# Editing a nanobody against a Methanobrevibacter DUF4440 protein

The target was a DUF4440 domain-containing protein from Methanobrevibacter: MSDVEILSKRTFGGAEKEVLDSFVEYQQALIDKNEDKLNELMADDYILTHMSGKKQTKAQFIEEVMNGTLNYFKSEIHDPNILFDDDENATFISDVTLTARVYGASGAWTIDTVMDFKKINGKWIIGKWDT

The starting nanobody, numbered sequentially along its chain: EVQLVESGGGLVQPGGSLTLSCAASGFTISNYFMAWYRQAPGKKRELVAGITRRSRTYYMDSVKGRFTISRDNAKNSVYLQMNSLRAEDTAVYYCARLLSQNSGRGGNHHWGQGTLVTVSS

Folding the sequences together gives this model.
Amino acid sequence: MSDVEILSKRTFGGAEKEVLDSFVEYQQALIDKNEDKLNELMADDYILTHMSGKKQTKAQFIEEVMNGTLNYFKSEIHDPNILFDDDENATFISDVTLTARVYGASGAWTIDTVMDFKKINGKWIIGKWDT
Amino acid sequence: EVQLVESGGGLVQPGGSLTLSCAASGFTISNYFMAWYRQAPGKKRELVAGITRRSRTYYMDSVKGRFTISRDNAKNSVYLQMNSLRAEDTAVYYCARLLSQNSGRGGNHHWGQGTLVTVSS
């Protein structure tokens, strides 16, 4: 059984499934602390914005995952929606319940998750894809 | 200070129309995915409509063809035009600024206080 679960009443196919699979792979890579996979799935110039307004580079984020400052155990993806801007640009949105220990606090949090994806060489890559 | 102020809710008969407005301050709406959510009593909040940074739109199936999300970047405002309203559309409607994946506990999306829409004969 995967540590990442999709909790939805509908099924996903085609490009929708491809984006969802990339998100699942990303969540699993966080749980597994799979640095190589995280590097594959995230754009090199991606900047993460925390709820506090704090910004992190891809490298800073991955460092915190790898050193256990951000420590993820389980991901539950509730009723995901994938919005396509075109064949190569999508926005993933879902309520995601993360079981984690982050900055010293342990718990389970449901986060309204939004994530931009761009299809590059047949693979959906996480990034802030500006126009 | 980030603020989202919804307006335009009210009581309307089935088949009627309303326009919801969301005035944003403290940030530039064109840099974010902006959305309308709704919550009826006893139900989970649900995404009704969204508009991407590239102005592509999403609608839940039950509102497609009836609702239109739009934004006016000059007024820093988001709108939801609701036509052919049904009793099932009765809910508190929330404007939201959604952020990319957060790394920790507690999402930090910003929500307005909501505006009540009641569709009743």

All structures and binding outcomes described here were predicted by computation, and none was measured.

## G104->W

The first candidate placed tryptophan at the binder's CDR3 residue G104, which had no steady contact with the target. The edit was predicted to be strongly deleterious. No reliable binding geometry emerged, perhaps because the loop needed glycine's flexibility or small size.

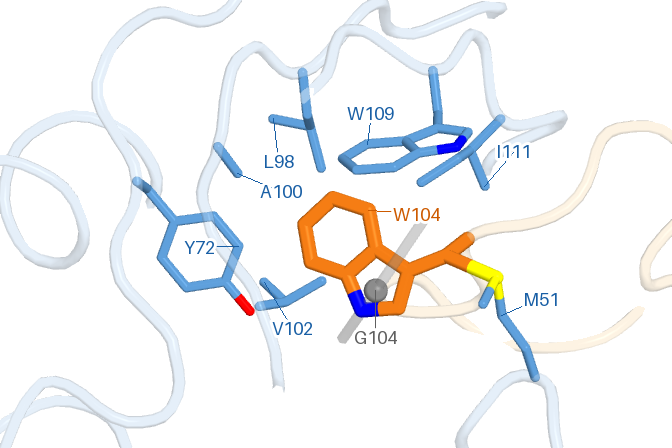
G104->W near target M51, Y72 and W109, with the old residue gray, the new one orange and target residues blue. The close-ups each come from a single predicted structure, whose polar contacts are dashed; the discussion ignores those that don't recur across predictions.

## F33->R

Arginine replaced F33 in CDR1, whose ring lay against target L83, T91 and I93. The edit was predicted to be neutral and was not kept. In a shifted pose, R33 hydrogen-bonded to target T91 and the D130 backbone and formed a salt bridge with D116. Binder R53 lost its own bridge to D116, and H109 its bond to target D112, so gains and losses may have cancelled.

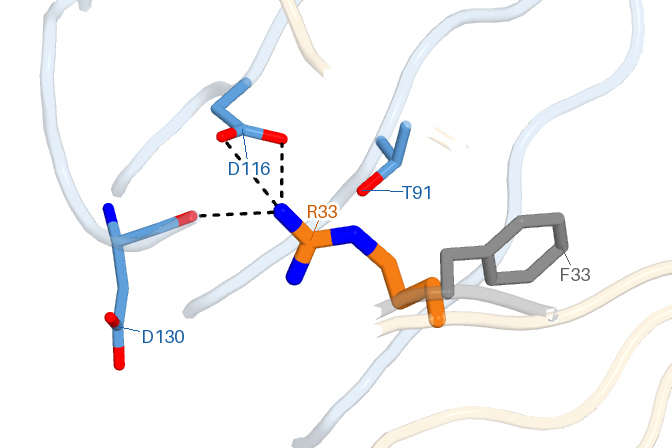
F33->R with target T91, D116 and D130, the old binder overlaid on the new pose.

## R56->N

In CDR2, R56 rested against target D85 and hydrogen-bonded to its backbone. Asparagine here was computed to make little difference, and arginine stayed. N56 bonded to the backbone of target F84 and D85, possibly offsetting the salt bridges lost by binder R45 and R54.

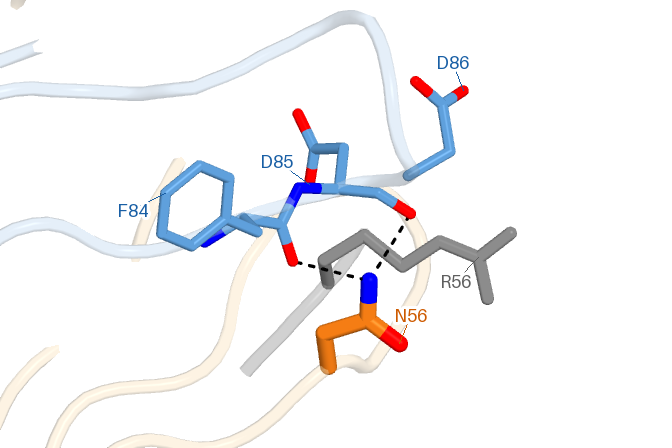
R56->N beside target F84, D85 and D86.

## G104->S and H109->G

Two CDR3 residues changed together: G104, which lacked a steady partner, and H109, which touched target D112 and V114 and bonded to the D112 backbone. The candidate was a poorer predicted binder and could not be placed confidently. Losing the histidine contacts may have mattered, but neither edit was tested alone.

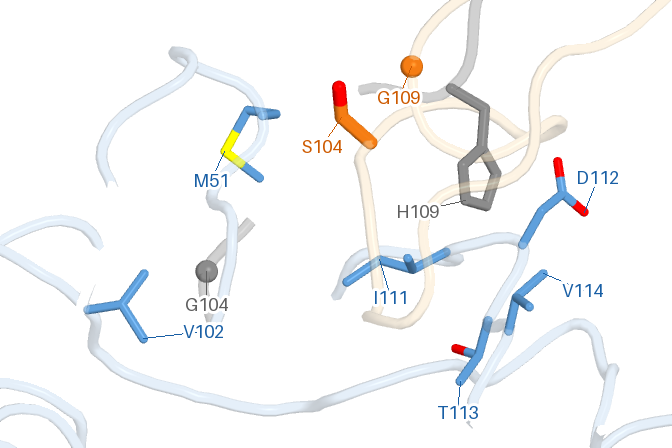
G104->S and H109->G, overlaid on the earlier pose, near target M51, D112 and V114.

## R56->T

Threonine replaced binder R56, the CDR2 residue bonded to the backbone of target D85. The edit was predicted to be beneficial, and this candidate became the best design so far. T56 hydrogen-bonded to the D85 side chain, suggesting that a short hydroxyl group suited this carboxylate, whereas arginine and asparagine had bonded only to backbone. In CDR3, S100 gained a bond to target Y46 and R105 met target M51, although binder F33, R45 and T52 lost some contacts.

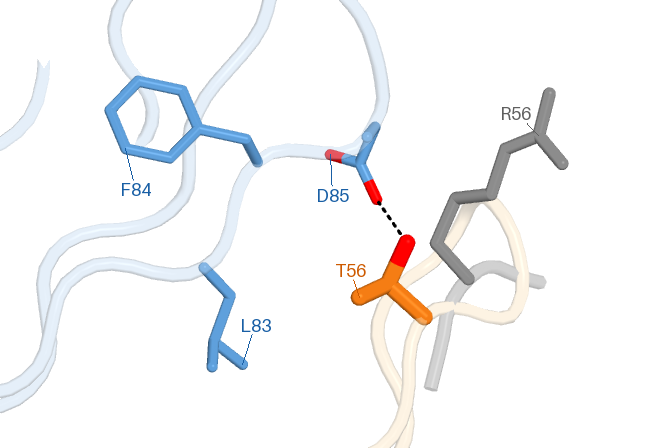
R56->T beside target L83, F84 and D85.

## R54->S and S100->F

With T56 carried forward, this candidate altered two loops. In CDR2, R54 formed a salt bridge with target D85, bonded to N89 and touched T131. In CDR3, S100 bonded to target Y46 and the V114 backbone. The pair of edits was computed to be highly unfavorable, leaving no dependable pose. Each removed a group that made polar contacts, so either could have been responsible.

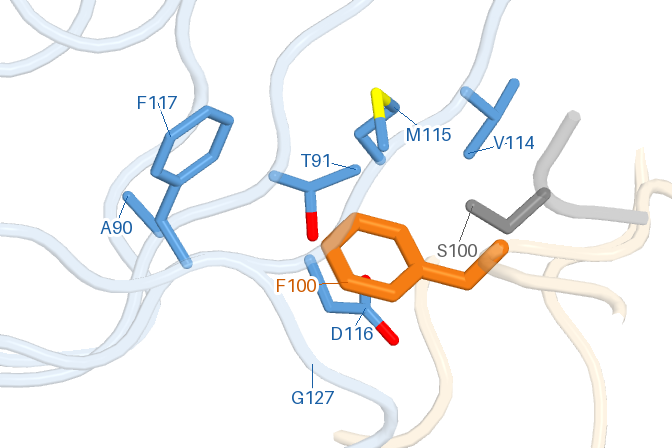
S100->F, overlaid on the earlier pose, near target V114, M115 and D116.

## F33->W

Binder F33, now lying against target T91, I93 and V114, was enlarged to tryptophan. This candidate was expected to be a much weaker binder. The pose shifted, with W33 touching target L83 instead of V114. Binder R53 gained a bridge to target D130, but CDR3 lost contacts with target Y46 and M51. The larger ring may have fitted only by displacing the binder.

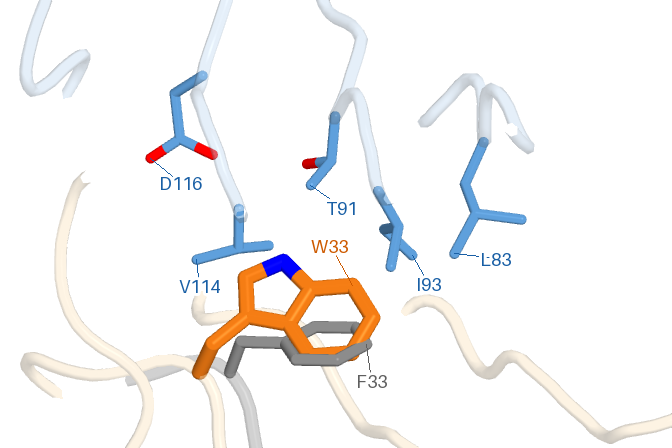
F33->W among target L83, T91, I93 and V114.

## G107->K

Lysine replaced G107, a CDR3 residue that only grazed target M51. The predicted effect was strongly deleterious. K107 reached target G53 in a shifted pose that added some contacts but broke those of binder F33 with target V114, R54 with N89, and S100 with Y46. Accommodating a long side chain here probably disturbed the wider interface.

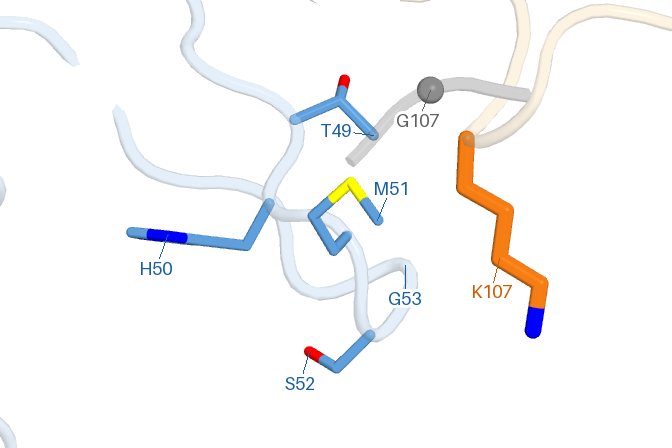
G107->K near target M51 and G53, the old binder overlaid on the new pose.

## T56->L and G104->A

These edits changed binder T56, which bonded to target D85, and G104, which now brushed target Y72, L98, W109 and I111. The result was a far poorer predicted binder. L56 lay against target F84 and D85 and A104 against W109, while binder R105 left target M51. The new packing may not have repaid the lost hydrogen bond or glycine's flexibility, though the two effects could not be separated.

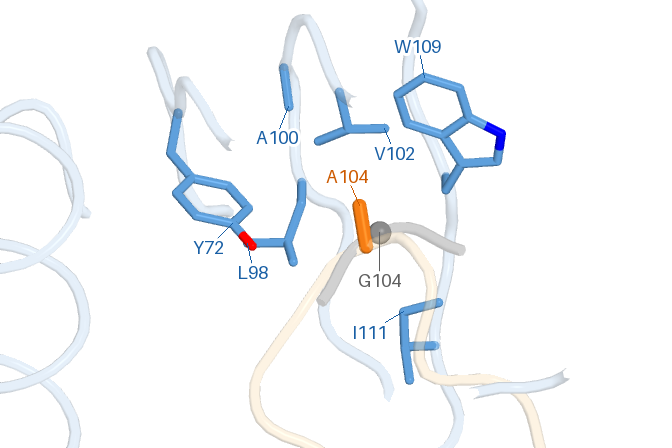
G104->A near target Y72, L98, W109 and I111.

## R54->E

This edit reversed the charge of binder R54, which contacted target D85, N89 and T131. It was computed to be very unfavorable. E54 scarcely reached D85, and the pose moved, gaining contacts around target N81 but losing the bridge from binder R53 to target D116. Replacing a salt bridge with two repelling carboxylates was the likely cause.

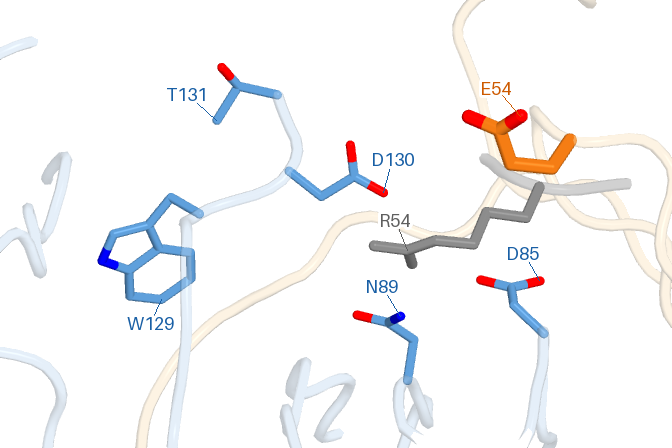
R54->E near target D85, N89 and T131.

## F33->Y

Tyrosine added a hydroxyl to binder F33, the ring resting on target T91, I93 and V114. Much weaker binding was predicted. Y33 hydrogen-bonded to target D116, but binder R54, S100 and R105 lost contacts with target N89, Y46 and M51, respectively. The new bond apparently came at too high a cost elsewhere.

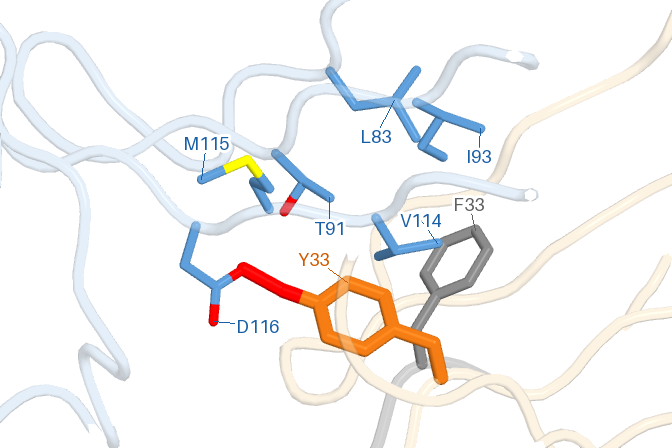
F33->Y with target T91, V114 and D116.

## S100->K and G107->T

Both edits enlarged CDR3 residues: S100, bonded to target Y46 and the V114 backbone, and G107, in faint contact with target M51. Together they were predicted to be severely deleterious, and no convincing complex was found. Crowding or the loss of serine's hydroxyl could explain this, without singling out either edit.

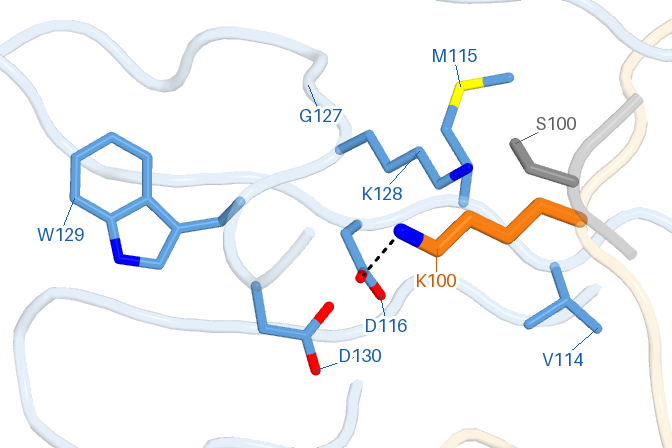
S100->K near target V114, D116 and K128.

## F33->Q

Glutamine replaced the ring of binder F33, which covered target T91, I93 and V114. The candidate was a much poorer predicted binder, with no trustworthy pose. Glutamine may have given up the ring's packing without finding a compensating hydrogen bond.

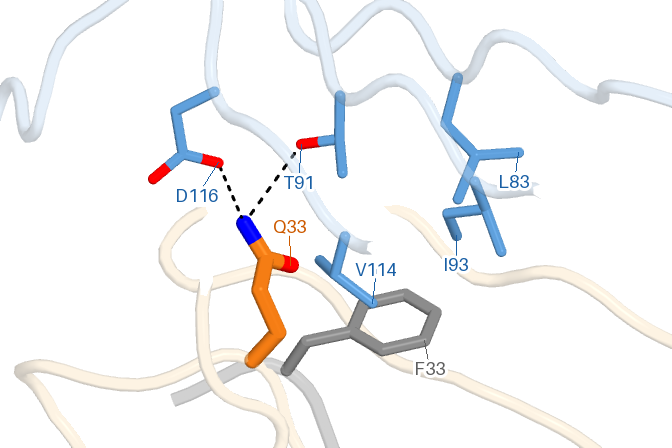
F33->Q near target T91, I93 and V114.

## T56->N and Q101->Y

This candidate changed binder T56, the partner of target D85, and the CDR3 residue Q101, which lightly touched target I111, V114 and M115. The combination was computed to be strongly unfavorable, and its placement was uncertain. Asparagine had earlier only matched arginine at position 56, so it probably surrendered threonine's advantage, and the bulky tyrosine may have added a penalty.

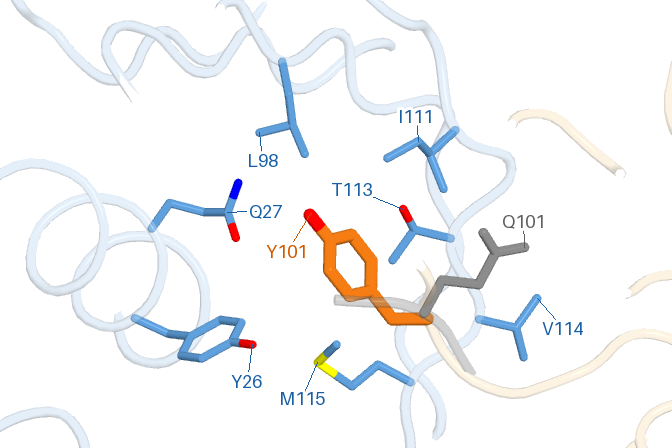
Q101->Y near target I111, V114 and M115.

## L99->V and H109->N

Two CDR3 side chains were shortened: L99, which skimmed target V114, and H109, which bonded to the target's D112 backbone. The candidate was expected to be a stronger binder, and both edits entered the best design so far. V99 and N109 preserved those contacts, and the differences appeared nearby. The backbone of binder S100 bonded to target Y46, binder N108 moved from target M51 to T49, and framework W111 met target D112. The loop may have settled more comfortably, though neither edit could be credited alone.

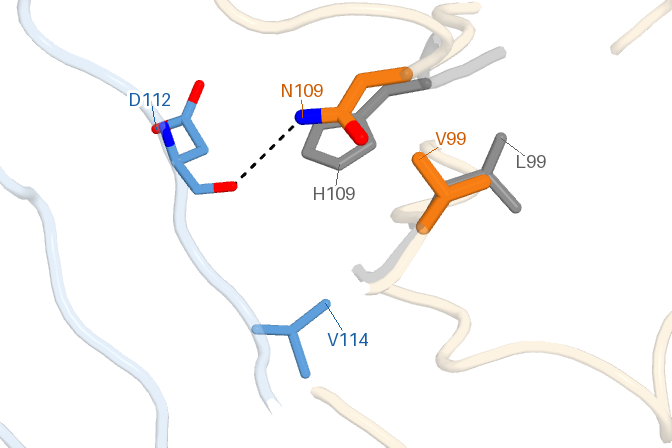
L99->V and H109->N beside target D112 and V114.

## F33->N

In the design carrying T56, V99 and N109, asparagine replaced F33, still in contact with target T91, I93 and V114. The edit was computed to be favorable and was kept. N33 hydrogen-bonded to T91 and the pose shifted, bringing binder L47, T52 and R53 against target N81, D85 and W129, respectively, at the expense of some other contacts. Arginine, the other tolerated replacement, had also bonded to T91, so that bond may have compensated for the missing ring. The other substitutions were made in earlier backgrounds, however, which limited the comparison.

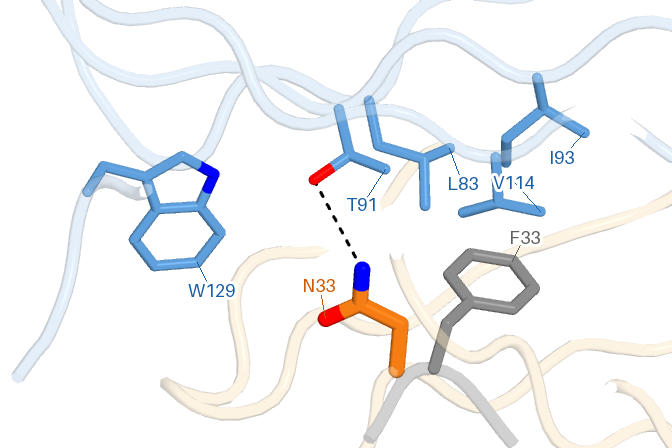
F33->N with target T91, I93 and W129.

## R54->K and N102->P

Before these edits, binder R54 bridged target D85 and D86 and touched W129, while N102 in CDR3 lay against target Y46 and D116 and bonded to the D116 backbone. The candidate was expected to bind far more weakly. In a shifted pose, K54 touched D85 without either salt bridge, and P102 met target Y26, Y46, L48 and M115. Binder T56 and Q101 also lost hydrogen bonds. The added hydrophobic contact apparently could not replace this polar network, whichever edit disrupted it.

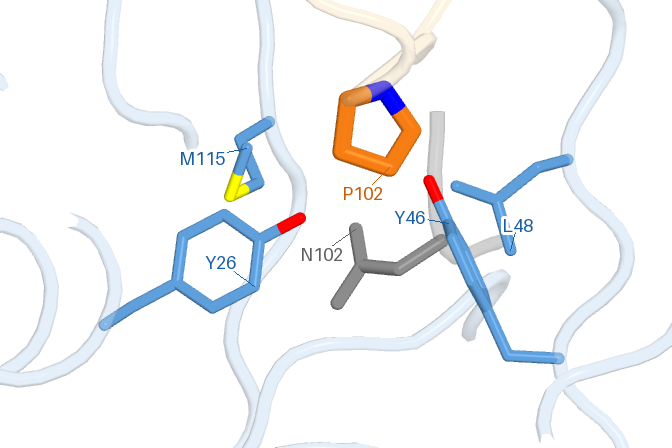
N102->P among target Y26, Y46, L48 and M115, the old binder overlaid on the new pose.

## G104->E

Glutamate replaced binder G104, which now just reached target K55. The edit was predicted to be deleterious and was not kept. E104 formed a salt bridge with target K128, but binder R105 lost its bridge to target D130, and binder R54 and S100 lost packing. As with the other replacements here, adding a side chain may have restricted a loop shape that glycine allowed.

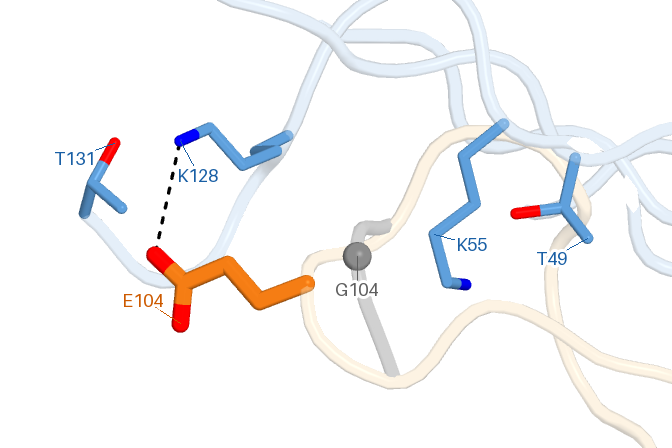
G104->E near target K55 and K128.

## The final design

The best design overall carried F33->N, R56->T, L99->V and H109->N, and was a far better predicted binder than the start, with a confidently modelled interface.

Its sequence: EVQLVESGGGLVQPGGSLTLSCAASGFTISNYNMAWYRQAPGKKRELVAGITRRSTTYYMDSVKGRFTISRDNAKNSVYLQMNSLRAEDTAVYYCARLVSQNSGRGGNNHWGQGTLVTVSS

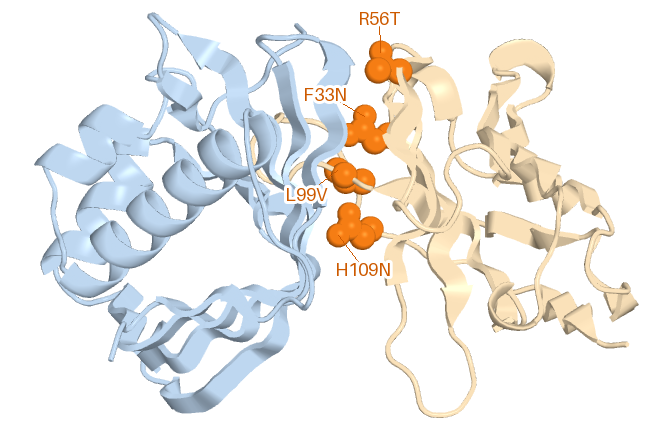
The final complex, with the target pale blue, the binder pale orange and the side chains that differ from the start as orange spheres.

## What this target wants from a binder

The predictions favored arginines in CDR2 facing the target's acidic surface, with R53 bridging target D116 and D130, and R54 bridging D85 and D86. Short polar side chains complemented them: binder T52 and T56 bonded to target D85, and N33 to T91. Binder L47 and Y58 met target N81, while L98 supplied hydrophobic contact with target I93 and V114.

In CDR3, the favored design relied on modest polar residues and backbone hydrogen bonds. Binder S100 and N102 engaged target D116, Q101 paired with the backbone of target T49 and V114, and N109 bonded to the D112 backbone, supported by framework W111. Binder R105 added a salt bridge to target D130.

The predictions argued against an acidic residue at binder position 54, larger aromatics or glutamine at 33, and replacing the glycines at 104 and 107. Bulky residues at 100 and 101 and proline at 102 were also suspect, although they were tried only in paired edits. A new hydrogen bond or salt bridge was no guarantee of improvement, and had to be weighed against the contacts lost across the other loops.